# Designing a helical minibinder against a BTB domain-containing protein

The site is a run of helices near the end of the target chain, and it poses a mixed problem. Greasy side chains offer a surface that a binder can cover, but lysines, an aspartate and exposed backbone sit among them. A binder has to bury the greasy part without leaving the polar groups unanswered.

The target is a BTB domain-containing protein from the spider *Caerostris extrusa*, and the sequence shown may be only one domain of it. BTB domains commonly mediate contacts between proteins.

Every structure and every outcome below comes from calculation on the modelled interface; nothing has been measured at the bench.

Target sequence: MNYGFIPPQTANACLPDLKLAENTTATTNPSAPSVLKRDIELMLHENVLCDVKLRTGAETFPAHWFILSARSPVFRAMFQSDMKEKAQDCIHIEDADADTVRRLLLYMYTDECGDLQWESASLLYAAADKYQILSLKDECSFFLKANLDAANACEALMIADLHHDEHLKSTTSEFILKHAKEIFKSDEWIRLIQN

Starting binder, a minibinder of 86 residues: KKKKKKKKMKKLLKEFAALIFEIAFSAKPDDGDDEVKELEEAISNGDWKAAQEYFQELIDENVDEFSEETLAKILKFMEAMMEIYR

Folding the sequences together gives this model.
Amino acid sequence: MNYGFIPPQTANACLPDLKLAENTTATTNPSAPSVLKRDIELMLHENVLCDVKLRTGAETFPAHWFILSARSPVFRAMFQSDMKEKAQDCIHIEDADADTVRRLLLYMYTDECGDLQWESASLLYAAADKYQILSLKDECSFFLKANLDAANACEALMIADLHHDEHLKSTTSEFILKHAKEIFKSDEWIRLIQN
Amino acid sequence: KKKKKKKKMKKLLKEFAALIFEIAFSAKPDDGDDEVKELEEAISNGDWKAAQEYFQELIDENVDEFSEETLAKILKFMEAMMEIYR
């Protein structure tokens, strides 16, 4: 006897109120969309069902291949390659520090960047580009644009050029030209010329 | 490819020499002098240290008097150099 196997109802035959997000525009309940990501984030922090480790220096971060592969084409390709030859449970992150890896994981699990400073945003930007997490790259780029000043504009120009970020480059170029009398005499500019 | 990079460098150095001449002529139009040719030769030979020192001296002396167009040319030159050495 086959108990309980009922074909699923067609999703569109009785349209439940799937437009809850539209009805909550003015009084959006941050708890409703954050419940799922909070539950998944807790699995990360409590090391529940983790099947891979990210290693940077002496620190190791347990994580889930499913999440990494869903959020990063680079991690997805790594997983697919490992499945063909042998399982790998440790990924070495050679060019990012522990804070950057922690922030990268936070973003992949939650879409949240946390509190950024210029240095942490710059490092996270590079990691986001390397692992092809384009939405994170865009958020870091937005932070860099919003926090340009005379002391960091030359660095921002180098970052934009290295990573082919046309919007960051255009914004930074406009800032440099607006402040050219100061920036073209600065130590940062001179070091850029001495390239 | 090395050939493509050398061709881009040669074009950039020609544009740099033209920019320097424009700036120097704006500040002191009475000179068709050998210093521009020596600088062009230094750039062609890869004496970047000499070229950057001359370039920065022009900026230091004249940046307050440069037009927006000239400032943009200076920045575009720097961006082009970054692309070549990327």

The starting binder meets the target mainly through its helices 3 and 4. Helix 3 brings Gln52, Phe55, Gln56, Ile59 and Val63, and helix 4 runs from Leu71 to Met82 along the same surface. Arg86 follows in the closing loop. On the target's side, Phe184, Trp189 and Ile193 are the greasy landmarks, while Asp161, Lys169 and Lys181 carry charge. Each round below changes the running best, which is the best design so far.

## 1. Leu71 and Met78

This round puts valine in place of Leu71 and leucine in place of Met78, both on helix 4. As long as this pair is included, the binder is predicted to underperform the running best by a wide margin, so the starting design stands. Leu71 lies against the target's Ala180 and Phe184, and Met78 covers Trp189, Leu192 and Ile193. The model finds no reliable placement for the variant, so its new contacts can't be read. Valine is smaller than leucine and may cover less, but both mutations stay greasy, and the contacts don't explain so large a drop.

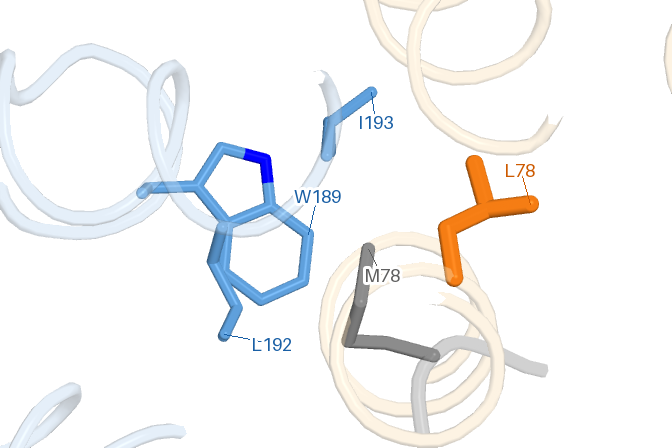
Close-up of leucine in place of Met78, laid onto the earlier design's pose, with the target's Trp189, Leu192 and Ile193; the old side chain is gray, the new one orange and the target's residues blue. Throughout, dashed lines are the polar contacts of just the one model drawn; some don't hold up in repeat predictions, and the text doesn't count them.

## 2. Leu75 and Arg86

Here histidine stands in place of Leu75 and isoleucine in place of Arg86. Against the target, the double-mutant form is predicted to perform far worse than the running best, which is kept. Leu75, on helix 4, sits against the target's Ser173, Ile176 and Leu177. Arg86, in the final loop, forms a salt bridge with Asp161 and a hydrogen bond to His164. The variant has no dependable modelled position. A likely reason is that polarity goes into a greasy patch while a charge is lost opposite an aspartate, though the two effects can't be separated.

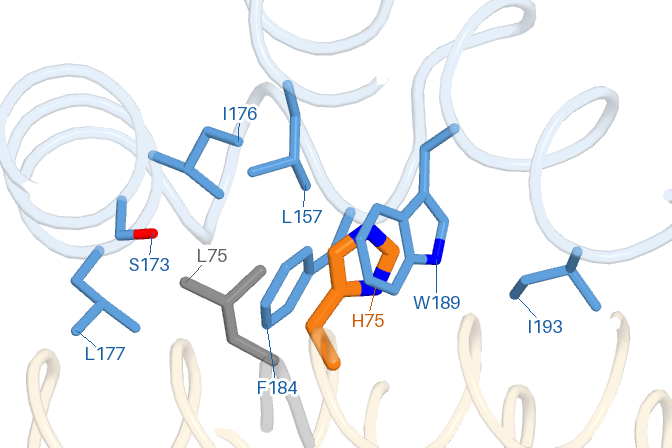
Close-up of histidine in place of Leu75, laid onto the earlier design's pose, with surrounding target residues including Ser173, Ile176 and Leu177.

## 3. Val63

The single mutation is asparagine in place of Val63, near the end of helix 3. Note: this mutation is expected to weaken the complex with the target severely, and the running best is unchanged. Val63 nestles against the target's Phe184 and the side chains of Lys181 and Lys185. With asparagine the model can't settle on a binding position. The two side chains are close in size, so the likely culprit is polarity: an amide is a poor substitute for a greasy group against Phe184.

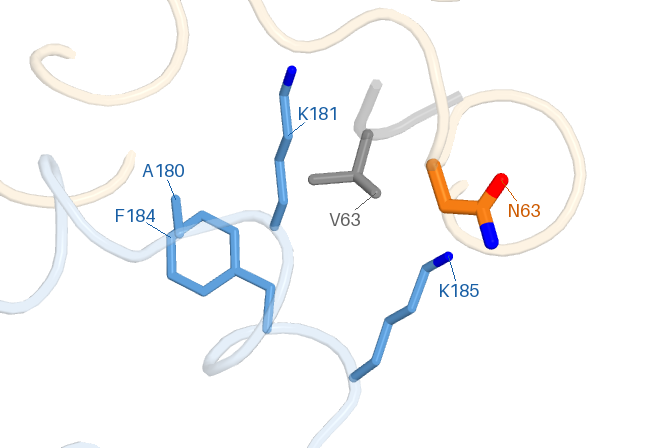
Close-up of asparagine in place of Val63, laid onto the earlier design's pose, with the target's Ala180, Lys181, Phe184 and Lys185.

## 4. Glu79 and Arg86

This round combines tryptophan in place of Glu79 with tyrosine in place of Arg86. Per the model, binding after this pair, relative to the running best, moves sharply downward, and the pair is dropped. Glu79, on helix 4, touches the target's Leu157 and Lys169 and hydrogen-bonds to Ser173. Arg86 again gives up its salt bridge with Asp161 and its hydrogen bond to His164. No trustworthy pose emerges. The bulk of tryptophan and the missing positive charge at 86 are both plausible causes, and nothing here tells them apart.

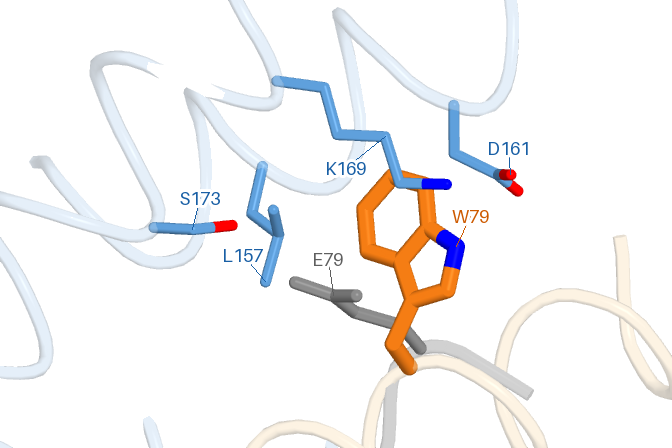
Close-up of tryptophan in place of Glu79, with the target's Leu157, Asp161, Lys169 and Ser173.

## 5. Val63 again

Isoleucine now takes the place of Val63. As long as this mutation is included, the binder is predicted to track the running best closely, which is not enough to replace it. Isoleucine keeps all of valine's contacts with the target's Lys181, Phe184 and Lys185. Nearby, the binder's Ile59 loses its contact with Phe184. The likely reading is that position 63 wants a greasy branched side chain and gains little from one more carbon.

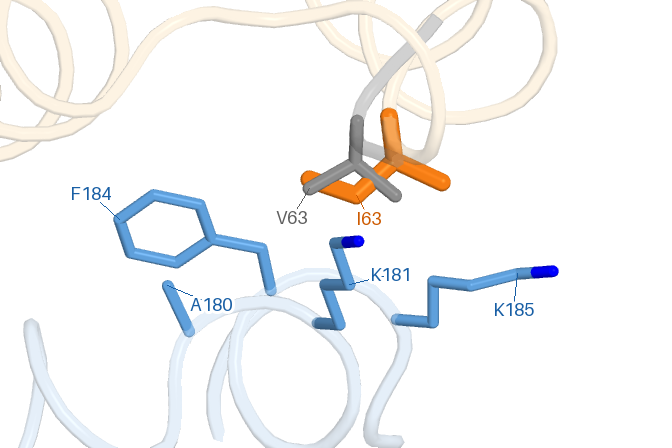
Close-up of isoleucine in place of Val63, with the target's Ala180, Lys181, Phe184 and Lys185.

## 6. Gln52 and Gln56

Two glutamines on helix 3 change together: isoleucine in place of Gln52 and valine in place of Gln56. Against the target, this form is predicted to perform worse than the running best, which stays. Gln56 hydrogen-bonds to the backbone of the target's Phe184 and to Trp189, and also lies against Ile190. Valine keeps only the Ile190 contact. Isoleucine at 52 merely grazes Ile193 and Gln194, where glutamine sat firmly, although Leu75 gains a contact with Trp189. The lost hydrogen bonds probably matter, but the pair hides each mutation's share.

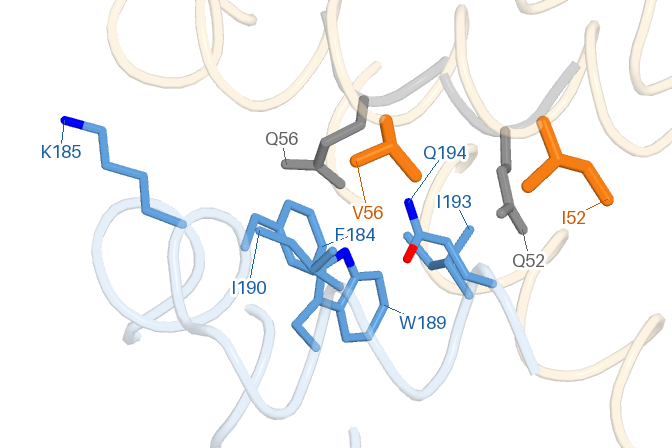
Close-up of valine in place of Gln56 and isoleucine in place of Gln52, with target residues including Phe184, Trp189, Ile190 and Ile193.

## 7. Val36 and Tyr85

Alanine replaces Val36 on helix 2, and arginine replaces Tyr85 near the end of helix 4. Note: this pair is expected to strengthen the complex with the target, and it becomes the running best. Residue 36 has no steady contact with the target before or after. Tyr85 only skims the target's Asn195, whereas Arg85 hydrogen-bonds to the backbone of Leu192 and Ile193 and rests against Asn195. Arginine's long, polar side chain is the likelier source of the gain, but alanine at 36 isn't tested alone.

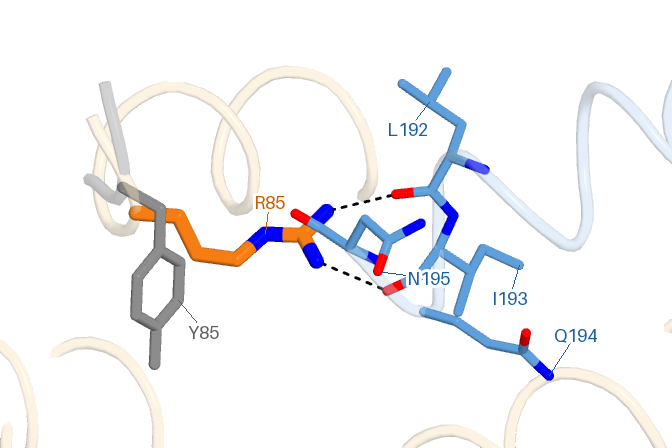
Close-up of arginine in place of Tyr85, with the target's Leu192, Ile193, Gln194 and Asn195.

## 8. Glu79 again

Isoleucine goes in place of Glu79, this time alone. Per the model, binding after this mutation, relative to the running best, moves neither up nor down, so the mutation isn't carried forward. Isoleucine keeps the contact with the target's Leu157 but loses Lys169 and the hydrogen bond to Ser173. The binder's neighbouring Glu83 now forms a salt bridge with Lys169, though it also comes near Asp161, which has the same negative charge. The new salt bridge may offset part of what Glu79 gave up.

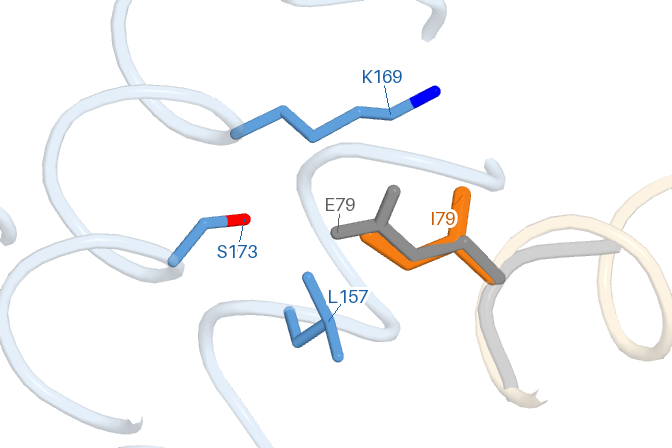
Close-up of isoleucine in place of Glu79, with the target's Leu157, Lys169 and Ser173.

## 9. Gln52 again

Leucine stands in place of Gln52, with Gln56 left intact. As long as this mutation is included, the binder is predicted to outbind the running best, and the new design takes over. Gln52 both touches the target's Ile193 and hydrogen-bonds to its backbone. Leucine gives up that hydrogen bond but keeps the side-chain contact, and Met81 on helix 4 now reaches Ile193 too. Glu79 loses its touch on Leu157. A greasy side chain probably suits Ile193 better than an amide does.

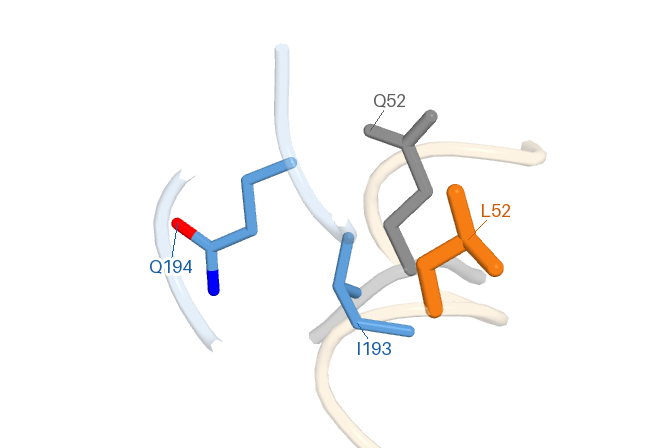
Close-up of leucine in place of Gln52, with the target's Ile193 and Gln194.

## 10. Glu83

Asparagine replaces Glu83 on helix 4. Against the target, this form is predicted to perform on a par with the running best, which is retained. In the running best, Glu83 has no steady contact with the target. Asparagine makes only a faint one with Asp161, while Glu79 regains its contact with Leu157. Removing a negative charge near an aspartate sounds helpful, but with so little contact at this position there is probably little to gain.

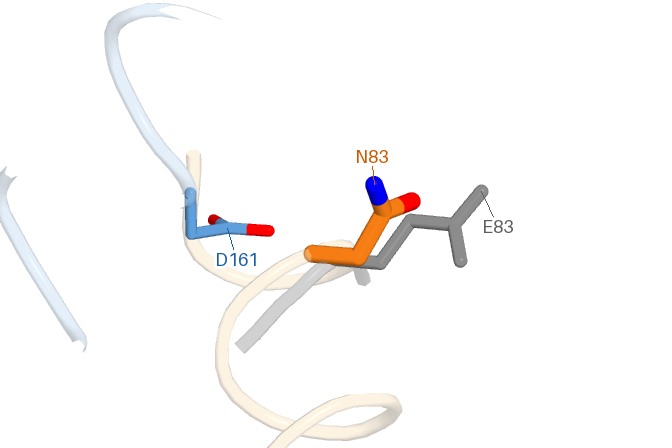
Close-up of asparagine in place of Glu83, with the target's Asp161.

## 11. Asp64 and Ile74

Leucine goes in place of Asp64, at the end of helix 3, and serine in place of Ile74 on helix 4. Note: this pair is expected to weaken the complex with the target drastically, and the running best holds. Residue 64 hydrogen-bonds to the target's Lys181 through its own backbone, not its side chain. Ile74 lies against Phe184 and Trp189. The variant can't be placed with any confidence. Small, polar serine is probably a poor match for two aromatic rings, but the part played by leucine at 64 stays unknown.

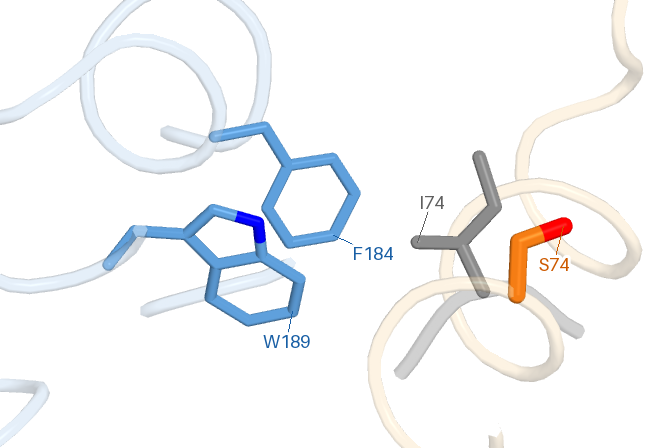
Close-up of serine in place of Ile74, laid onto the earlier design's pose, with the target's Phe184 and Trp189.

## 12. Leu58 and Met81

Phenylalanine replaces Leu58 on helix 3, and leucine replaces Met81 on helix 4. Per the model, binding after this pair, relative to the running best, moves upward, and the pair is carried forward. The contacts don't show why. Residue 58 has no steady contact with the target in either form, and leucine at 81 meets Ile193 just as methionine did. Two contacts even disappear, Phe55 with Ile193 and Met82 with Met158. Neither mutation can be credited separately.

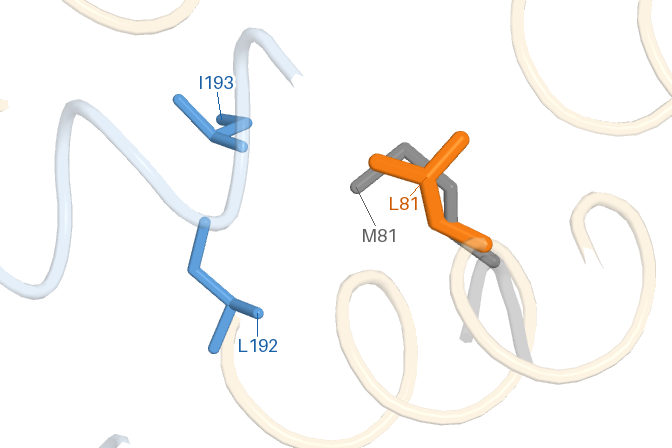
Close-up of leucine in place of Met81, with the target's Leu192 and Ile193.

## 13. Val63 in the new background

Isoleucine in place of Val63 returns, now on the updated design. As long as this mutation is included, the binder is predicted to stay level with the running best, which remains as it was. The contacts repeat the earlier picture: isoleucine meets the target's Lys181, Phe184 and Lys185 as valine does, and Ile59 again loses Phe184. Similar size and the same greasy character probably explain the similar result.

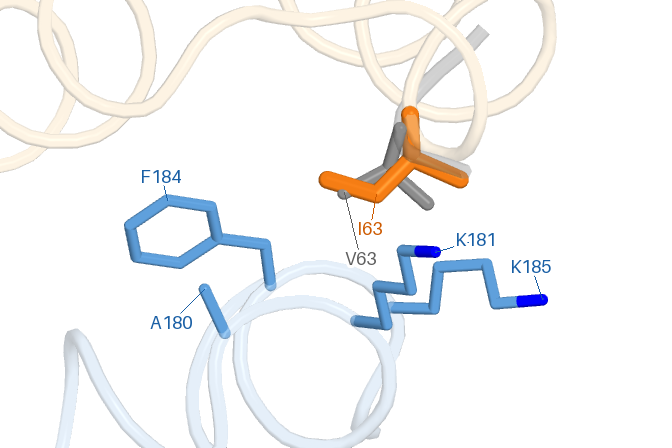
Close-up of isoleucine in place of Val63, with the target's Ala180, Lys181, Phe184 and Lys185.

## 14. Phe77 and Leu81

Arginine replaces Phe77 and tyrosine replaces Leu81, both on helix 4. Against the target, this form is predicted to perform worse than the running best, so it is set aside. Phe77 rests on the target's Ile193, while Arg77 has no steady contact. Tyr81 keeps Ile193 and adds a hydrogen bond to its backbone. Elsewhere Gln56 gains Ile193, Met82 gains Met158 and Arg86 gains a hydrogen bond to His164, but Met78 loses Leu192. Swapping a greasy ring for a charge beside Ile193 is the likelier cost, though the pair doesn't prove it.

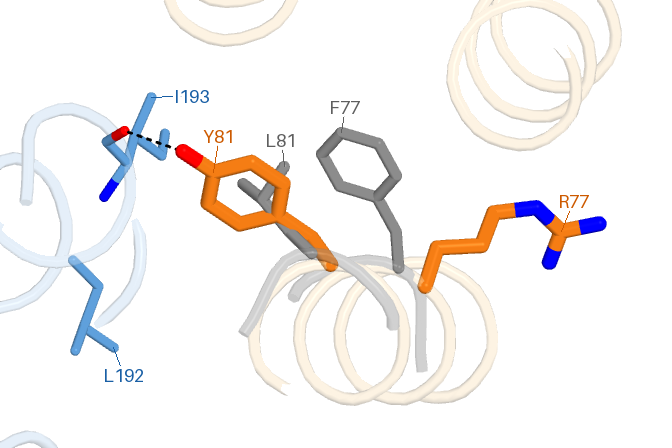
Close-up of tyrosine in place of Leu81 and arginine in place of Phe77, with the target's Leu192 and Ile193.

## 15. Glu53 and Gln56

On helix 3, methionine takes the place of Glu53 and tryptophan the place of Gln56. Note: this pair is expected to weaken the complex with the target, and the running best stays. Residue 53 has only a marginal contact with Gln194 in both forms. Trp56 spreads over the target's Phe184, Trp189, Ile190 and Ile193, but it loses glutamine's hydrogen bonds to Trp189 and the backbone of Phe184. Ile74 also loses Trp189, and Arg85 loses Asn195. Extra greasy contact apparently doesn't make up for the lost polar ones.

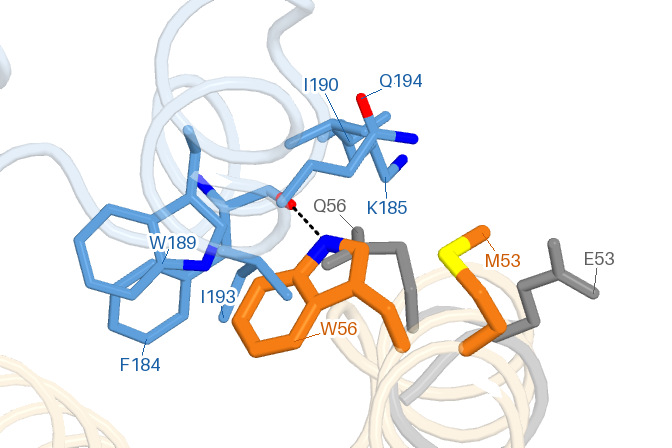
Close-up of tryptophan in place of Gln56 and methionine in place of Glu53, with target residues including Phe184, Trp189, Ile190 and Ile193.

## 16. Glu79 once more

Leucine is tried in place of Glu79. Per the model, binding after this mutation, relative to the running best, barely shifts in either direction, and glutamate is kept. Glutamate touches the target's Lys169 and hydrogen-bonds to Ser173. Leucine loses both and covers Leu157 instead, while Met82 gains Met158. Greasy contact probably replaces polar contact at roughly even value.

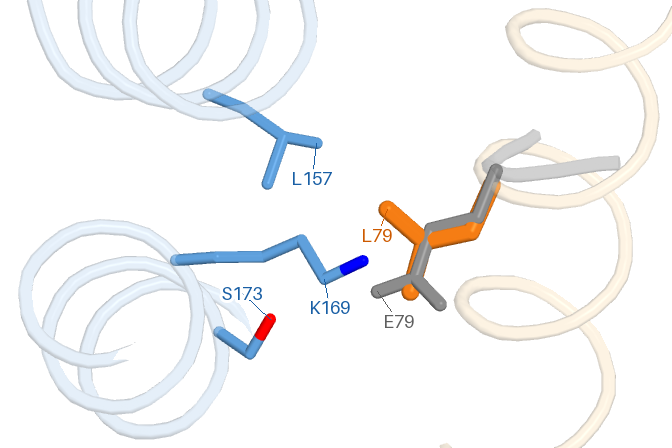
Close-up of leucine in place of Glu79, with the target's Leu157, Lys169 and Ser173.

## 17. Ala72

Arginine goes in place of Ala72, early on helix 4. As long as this mutation is included, the binder is predicted to match the running best, which therefore stays. Alanine touches the target's Leu177. Arginine keeps that contact and adds a salt bridge with Glu174. The opposite charges suit each other, yet the contacts don't show why the addition brings no predicted gain.

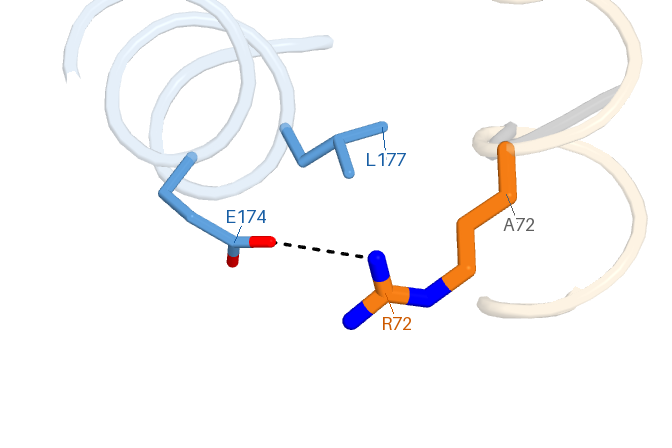
Close-up of arginine in place of Ala72, with the target's Glu174 and Leu177.

## The final design

The overall best is the design that emerged from round 12. It differs from the start by alanine at 36, leucine at 52, phenylalanine at 58, leucine at 81 and arginine at 85, and it is predicted to bind far better than the start. Its modelled interface is a confident one.

Final binder: KKKKKKKKMKKLLKEFAALIFEIAFSAKPDDGDDEAKELEEAISNGDWKAALEYFQEFIDENVDEFSEETLAKILKFMEALMEIRR

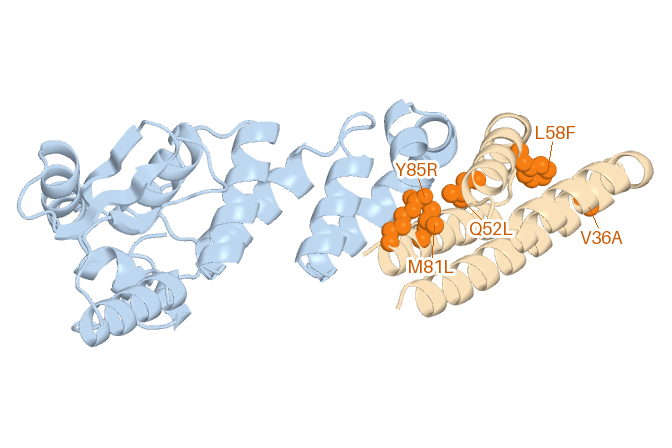
The whole final complex, with the target in pale blue, the binder in pale orange and the side chains that differ from the start as orange spheres.

## What this target wants from a binder

The predictions favor a greasy face on helices 3 and 4, with polar groups at a few chosen points. Around the target's Phe184, position 63 should be valine or isoleucine; asparagine alone is enough to ruin the predicted complex. Leu71, Ile74 and Leu75 belong to the same greasy face, and the rounds that changed them fared very badly, though always with a second mutation present.

Around Ile193, leucine at 52 is the clearest single gain. Phe77, Met78 and leucine at 81 also cover this area, and a charge at 77 looks unwise.

Gln56 is the polar exception. Both rounds that replaced it with a greasy residue lost ground, so its hydrogen bonds to Trp189 and the backbone of Phe184 look worth keeping, even though another mutation came along each time. Arginine at 85 looks useful for reaching the backbone of Leu192 and Ile193. Arginine at 86 answers Asp161, and both pairs that removed it fared very badly.

Some positions are forgiving. Position 79 accepts glutamate, isoleucine or leucine, while tryptophan there failed only alongside the loss of Arg86. Arginine at 72 and asparagine at 83 change little. The main things to avoid are polar side chains against Phe184 and the loss of Gln56's hydrogen bonds or Arg86's charge. The benefit of the changes at 58 and 81 remains unexplained by the contacts.